# Nanobody variants against a Leptotrichia DUF4406 domain-containing protein

Target, the DUF4406 domain-containing protein from Leptotrichia: MKIFISQPMRNKSHANIEQEREKIVSRLKEEYGEIEIIDSVFPMIPGKRNSSLRYLAKSLELMCNADIVVFAQGYEYARGCKIEYECAVKYGLAVKIL

Starting nanobody, numbered sequentially along the chain: QLQLVESGGGLVQAGGSLRLSCTASGSYIQIGWFRQGPGKEREFVASIYLPGGRIYYADSVKGRFTISRDNAKNTLYLQMNSLKSEDTAVYYCAAERDNNLGDDENHWGKGTRVTVSS

Structure prediction before any mutation:
């Protein structure tokens, strides 16, 4: 089972982001057993213009490989997560809200 | 506001070593190095994704370059060993802000020149 995690990062420390992701993964393993988390971390994309949109495009491409898309607490307040959510729902991907 | 200041560039003989520094202020989610050689397009060299510390290298520099960060000094380093003439370039520090933004652009330093003589 391949899982894409949509996690808000705004106004959080790097340590908090890491700890939240680890906690989410542990919870998903308890619920689903054997899982594969889609690696949504990738090298910096070259270019000066519209970088955030380019990163979102890459995230959406990775999301296409998911059996389920999981949305972390607070996703509804994050621009990128909301767009990922809309895409997941509108294109009929399985969705789980934490 | 995110600000990036590179230093440590210079002239070095092939086979030599050089360490680049980038002092960064502000908030970012990933930081790294790009370079632009004469007549070439800007290319990725190395980066660190700060949550968890995942590191990426371009194939052309793996095993020769080491990226690291000093959290206390807000300073990014690039240790460059076994330098070759093809490593000659302007090296840019660059940072990606978090994706939950009003800031839609990567931020770039002014660059520091590295020249490798044969």
């Amino acid at each position: 089972m391949k899982i894409f995690i949509s996690q808000p990062m705004r106004n959080k420390s790097h340590a908090n982001i890491e700890q939240e992701r680890e906690k989410i993964v542990s919870r998903l393993k308890e619920e689903y057993g054997e899982i594969e988390i889609i690696d949504s971390v990738f090298p910096m994309i070259p270019g000066k213009r519209n970088s955030s949109l380019r990163y979102l495009a890459k995230s959406l491409e990775l999301m296409c490989n998911a059996d389920i898309v999981v949305f972390a607490q607070g996703y509804e307040y994050a621009r990128g997560c909301k767009i990922e959510y809309e895409c997941a729902v509108k294109y009929g991907l399985a969705v789980k809200i934490l | 506001q995110l600000q990036l200041v590179e230093s440590g560039g210079g002239l070095v003989q092939a086979g030599g070593s050089l360490r680049l520094s980038c002092t960064a202020s502000g908030s970012y989610i990933q930081i790294g190095w790009f370079r632009q050689g004469p007549g070439k397009e800007r290319e990725f060299v190395a980066s660190i994704y700060l949550p968890g510390g995942r590191i990426y290298y371009a194939d052309s520099v793996k095993g020769r370059f080491t990226i690291s960060r000093d959290n206390a000094k807000n300073t990014l380093y690039l240790q460059m060993n076994s330098l070759k003439s093809e490593d000659t370039a302007v090296y840019y520090c660059a940072a990606e802000r978090d994706n939950n933004l009003g800031d839609d652009e990567n931020h770039w330093g002014k660059g520091t020149r590295v020249t490798v003589s044969s």

All structures and outcomes here were predicted by computation, and none was measured.

## p.Gln30Leu/p.Asp104Tyr

Binder Gln30 hydrogen-bonded to the backbone of target Phe42 and Met44. Binder Asp104 made backbone hydrogen bonds with target Ser51 and Ser52 and a salt bridge with Arg79. The candidate scored below the starting design. It had no reliable pose; losing polar side-chain contacts at either site may have hurt.

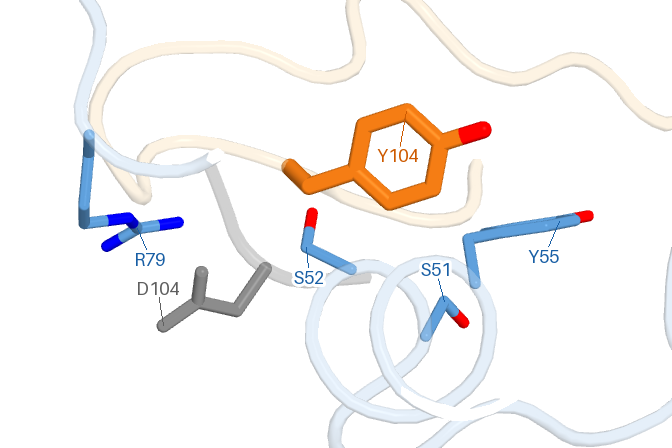
p.Asp104Tyr overlaid on the earlier pose, with the old side chain gray, the new orange, and target Ser51, Ser52, Tyr55 and Arg79 blue. The close-ups each come from a single predicted structure, whose polar contacts are dashed; the text goes by what most predictions agree on, which may be fewer bonds.

## p.Pro51Gln/p.Gly52Lys

Binder Pro51 rested against target His14 and Ile17, while binder Gly52 grazed target Glu18. This pair scored below the start. Its placement was uncertain, perhaps because proline and glycine had set the loop's shape.

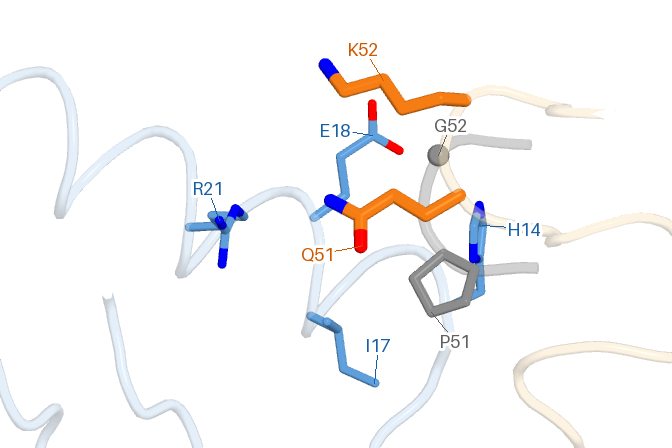
p.Pro51Gln/p.Gly52Lys beside target His14, Ile17, Glu18 and Arg21.

## p.Asn100Trp

Binder Asn100 lay against target Arg10 and Ala78. With tryptophan there, the design scored below the start. No dependable pose emerged, and the large ring may have been hard to accommodate.

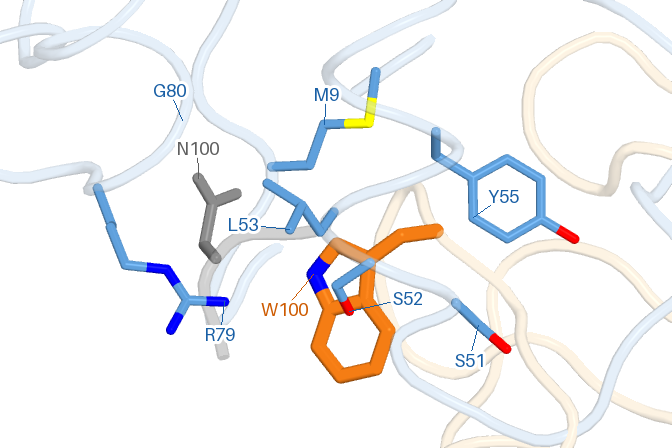
p.Asn100Trp overlaid on the earlier pose, near target Met9, Ser52, Tyr55 and Arg79.

## p.Gly32Tyr/p.Asp98Leu

Binder Gly32 only brushed target Met44, as binder Asp98 did target Met9 and Arg10. The candidate scored far below the start. It could not be placed with confidence. Tyrosine may have crowded the space around glycine, but neither change was tested alone.

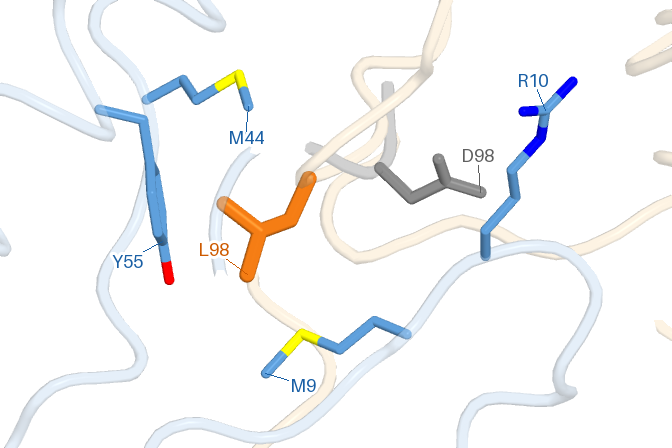
p.Asp98Leu with target Met9, Arg10, Met44 and Tyr55.

## p.Tyr49Ile

Binder Tyr49 sat against target Val41. Isoleucine scored below the original. The pose became uncertain, suggesting that a shorter, branched side chain could not stand in for the ring.

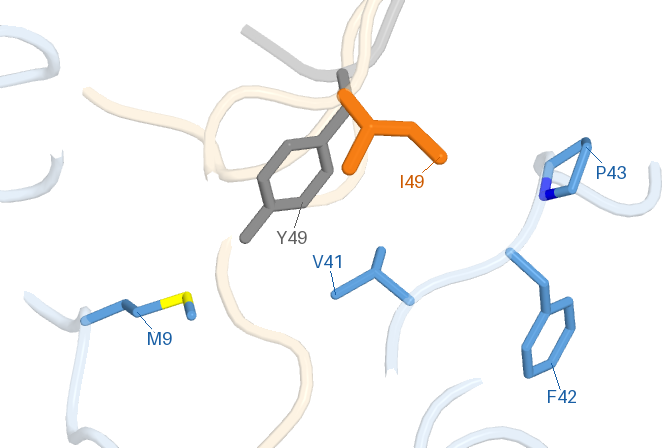
p.Tyr49Ile near target Met9, Val41, Phe42 and Pro43.

## p.Asn100Glu

This change put a negative charge at binder Asn100, which touched target Arg10 and Ala78. The result scored below the start. No trustworthy pose was available to explain why, but an acid near target Arg10 was evidently not enough in this sequence.

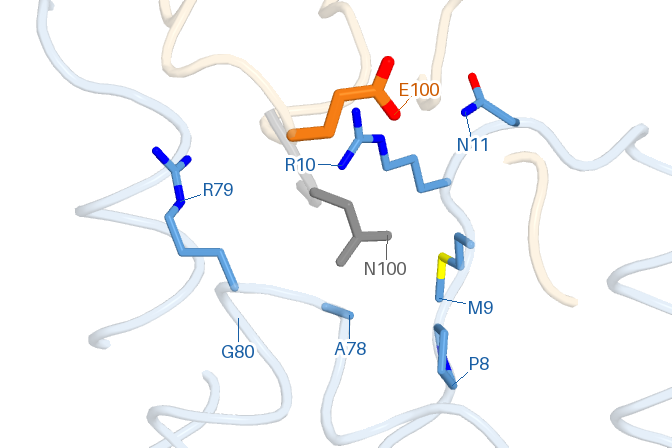
p.Asn100Glu near target Met9, Arg10, Ala78 and Arg79.

## p.Arg54Tyr/p.Asp103Ser

Binder Arg54 formed a salt bridge with target Asp39 and touched target Val41; the backbone of binder Asp103 hydrogen-bonded to target Ser52. The pair scored below the start, which remained the best design so far. Without a credible pose, the cause was unclear.

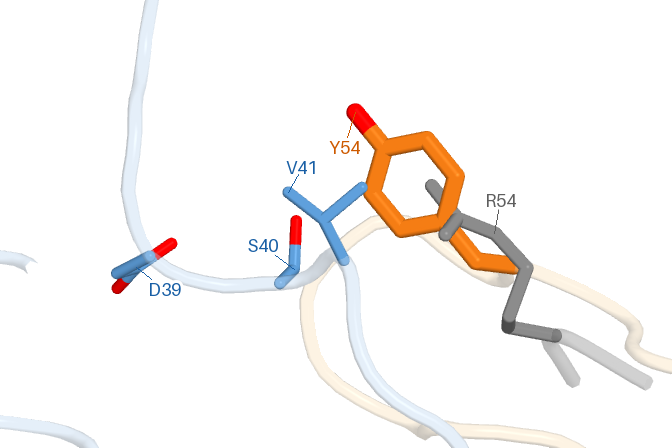
p.Arg54Tyr beside target Asp39, Ser40 and Val41.

## p.Asp104Lys

This change reversed the charge of binder Asp104, which paired with target Arg79 and bonded to the backbone of target Ser51 and Ser52. The candidate scored above the start and became the best design so far.

Binder Lys104 gave up the salt bridge and the Ser51 bond, but its backbone still held target Ser52 and it now leaned on target Tyr55. Binder Leu101 gained packing and a backbone-to-backbone bond with target Arg79, while binder Asn100 lost its packing against target Arg10. Lysine's long hydrocarbon stem can lie along an aromatic ring, which may have helped the loop settle.

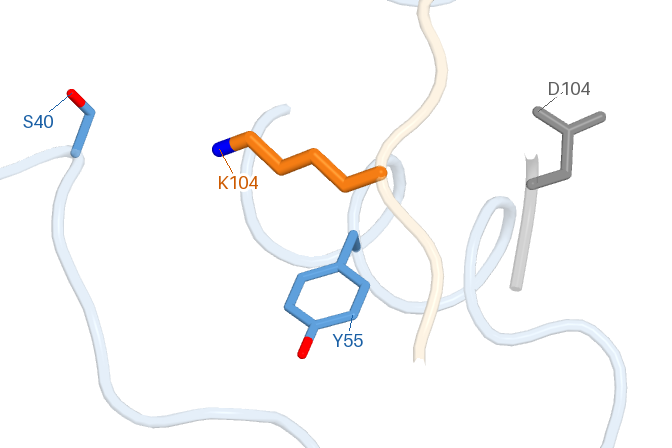
p.Asp104Lys near target Ser40 and Tyr55, with the old binder overlaid on the new pose.

## p.Gly52Leu/p.Gly102Gln

Both binder glycines made only glancing contact, Gly52 with target Glu18 and Gly102 with target Arg10 and Ala78. Their replacements scored below the best design so far. Neither new side chain engaged firmly, and binder Asp98 lost the hold it now had on target Met9 and Arg10, possibly because its loop shifted.

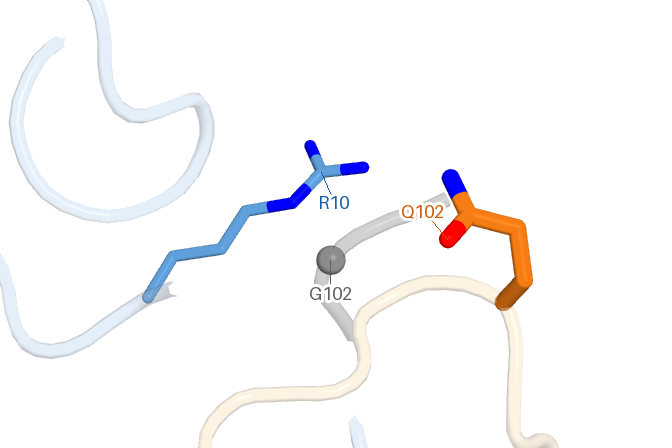
p.Gly102Gln near target Arg10, with the old binder overlaid on the new pose.

## p.Leu50Ile/p.Gly102Asp

Binder Leu50 pressed against target His14, and binder Gly102 skimmed target Arg10 and Ala78. This candidate scored far below the best design so far. Its pose was unresolved. The loop may need glycine's flexibility at 102, although both replacements there came with another change.

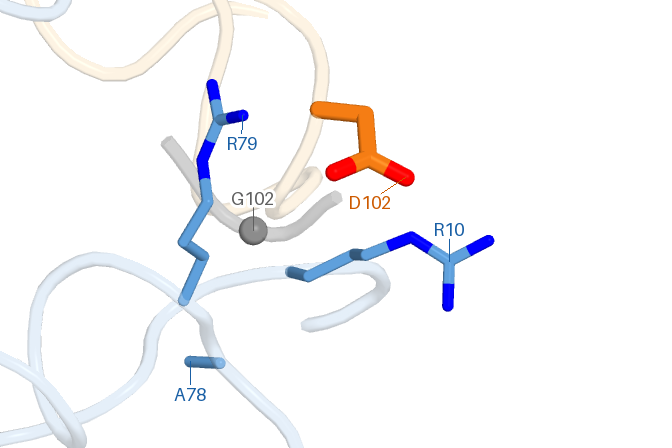
p.Gly102Asp overlaid on the earlier pose, near target Arg10, Ala78 and Arg79.

## p.Arg54Ser/p.Asp98Ile

Binder Arg54 had its salt bridge to target Asp39. Binder Asp98 lay against target Met9 and Arg10 and hydrogen-bonded to the latter's backbone. Together the changes scored far above the best design so far, and both were carried forward with Lys104.

Binder Ser54 made no lasting contact, and binder Ile98 kept the packing without the hydrogen bond. Binder Tyr56 and Lys104 also lost contacts, so the contacts did not explain the gain. A nonpolar side chain may be cheaper than aspartate to bury beside target Met9, but leucine at 98 had fared badly alongside p.Gly32Tyr, and neither change here was isolated.

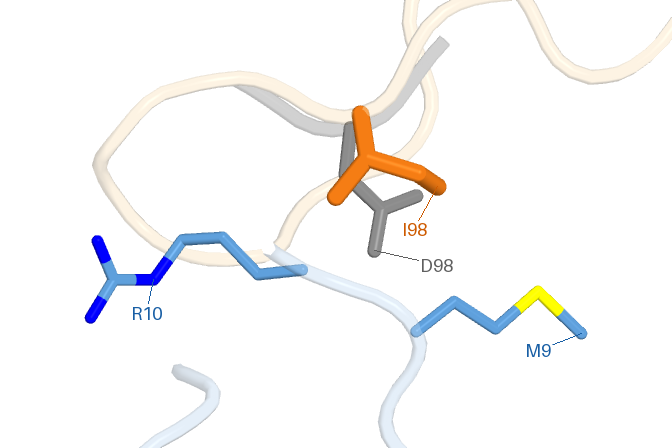
p.Asp98Ile beside target Met9 and Arg10.

## p.Tyr28His/p.Asn99Glu

The backbone of binder Tyr28 hydrogen-bonded to target His14, while binder Asn99 scarcely reached target Arg10 and Ser52. The pair scored below the best design so far. Binder His28 kept the bond and Glu99 merely grazed target Arg10. Binder Glu96 lost its packing against target Met44, while binder Lys104 regained a backbone bond with target Ser52, leaving no clear cause.

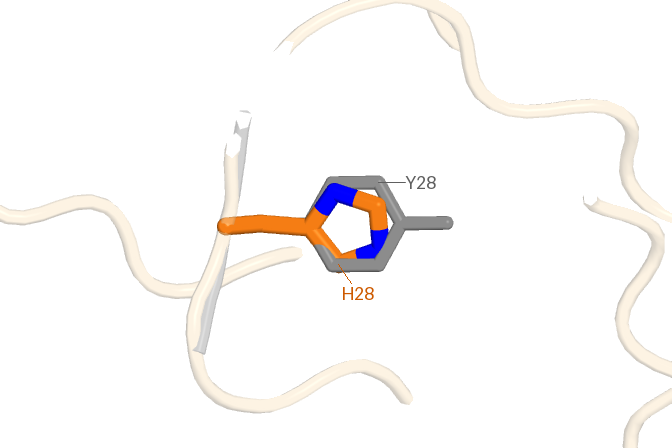
p.Tyr28His, with no target residue near enough to draw.

## p.Ser47Ile/p.Asp103Gln

Binder Ser47 lightly touched target Pro43 and Met44. Binder Asp103 now nestled against target Ser52 and Arg79, forming a salt bridge with that arginine and a hydrogen bond to the backbone of target Gly80. The changes scored far below the best design so far. No reliable pose was found. Neutral glutamine could not preserve the salt bridge, and isoleucine may have added crowding.

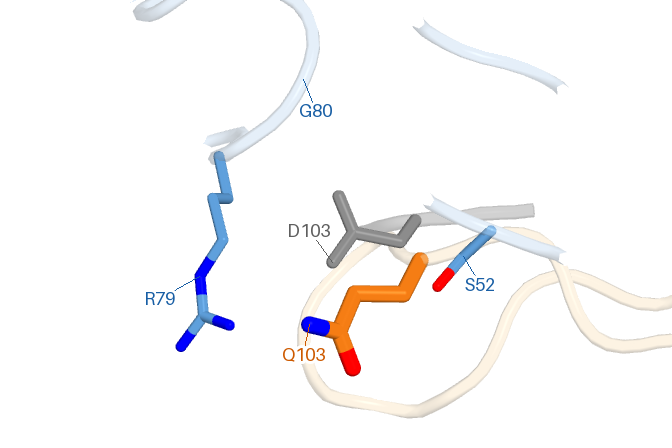
p.Asp103Gln with target Ser52, Arg79 and Gly80.

## p.Tyr49Leu

Binder Tyr49 still rested on target Val41. With leucine, the candidate scored far below the best design so far. Binder Leu49 had no stable target contact, although binder Tyr56 regained its packing against Val41. As with isoleucine, the ring's reach or flat shape was probably missed.

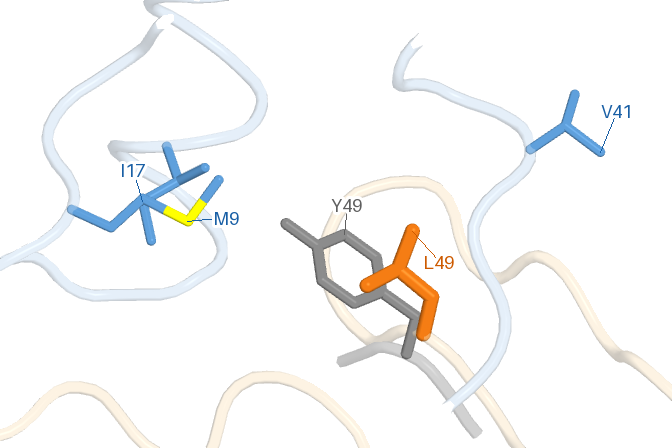
p.Tyr49Leu near target Met9, Ile17 and Val41.

## p.Leu50Gln

An amide replaced binder Leu50, the nonpolar side chain against target His14. It scored far below the best design so far. Binder Gln50 still touched His14, but binder Tyr28 and Gln30 lost hydrogen bonds to target His14 and Met44, respectively, and binder Pro51 left target Ile17. Leucine may have kept this whole region seated.

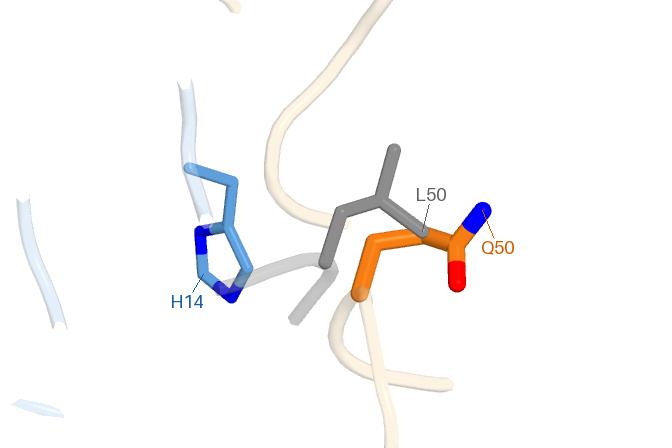
p.Leu50Gln beside target His14.

## p.Glu96Met/p.Asn100Glu

Binder Glu96 contacted target Met44 and Tyr55 and hydrogen-bonded to the tyrosine; binder Asn100 now only brushed target Arg10. The candidate scored above the best design so far, and both changes were kept.

Binder Met96 retained the packing without the hydrogen bond. Binder Glu100 formed a salt bridge and a backbone hydrogen bond with target Arg10, and binder Lys104 recovered a backbone bond with target Ser52. Methionine plausibly suited its largely nonpolar neighbors. Since p.Asn100Glu alone had scored below the start, any benefit from it probably depended on Met96 or the earlier changes.

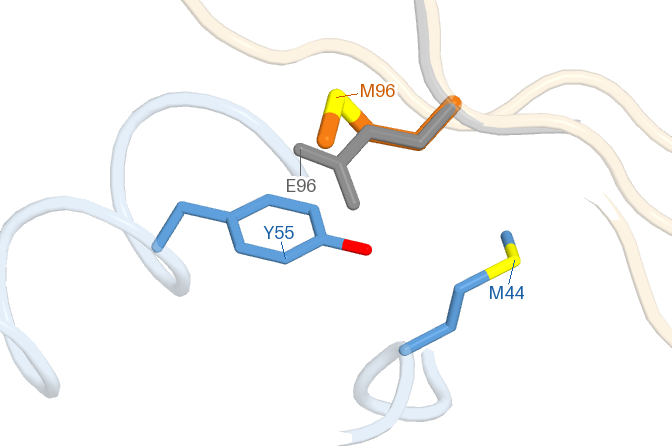
p.Glu96Met with target Met44 and Tyr55.

## p.Arg54Ser/p.Glu96Met/p.Asp98Ile/p.Asn100Glu/p.Asp104Lys

The best design overall scored far above the start and had a confidently predicted interface: QLQLVESGGGLVQAGGSLRLSCTASGSYIQIGWFRQGPGKEREFVASIYLPGGSIYYADSVKGRFTISRDNAKNTLYLQMNSLKSEDTAVYYCAAMRINELGDKENHWGKGTRVTVSS

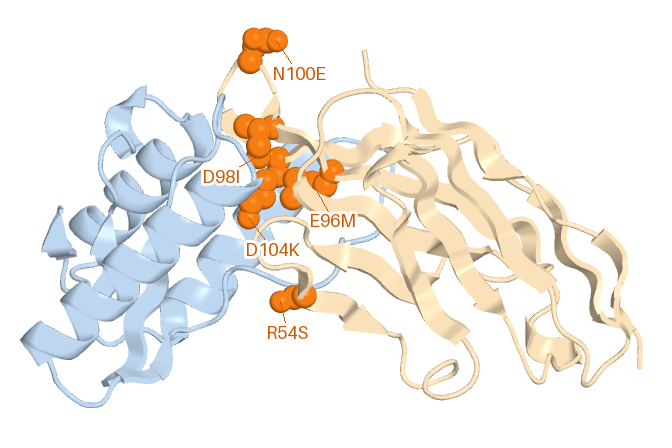
The final complex, with the target pale blue, the binder pale orange and side chains that differ from the start as orange spheres.

## What this target wants from a binder

The predictions favored keeping the binder's aromatic Tyr49 against target Val41, and its nonpolar Leu50 and Pro51 against the target helix bearing His14 and Ile17. The target loop from Val41 to Lys48 was held by hydrogen bonds from binder Gln30, Tyr56 and Asn106 and by the rings of binder Phe34, Phe44 and Trp108.

In the binder's long loop, they favored Lys104 against target Tyr55, the only gain traced to a single change. Nonpolar Met96 by target Met44, Ile98 by target Met9, acidic Glu100 by target Arg10 and, outside that loop, small Ser54 were supported only in pairs. Binder Asp103 supplied an acid for target Arg79.

The predictions disfavored aliphatic replacements at binder position 49, glutamine at 50 and tryptophan at 100. Less certainly, paired changes argued against enlarging binder glycines 32, 52 and 102 or neutralizing Asp103. Salt bridges alone were a poor guide: two were given up in candidates with better predicted binding.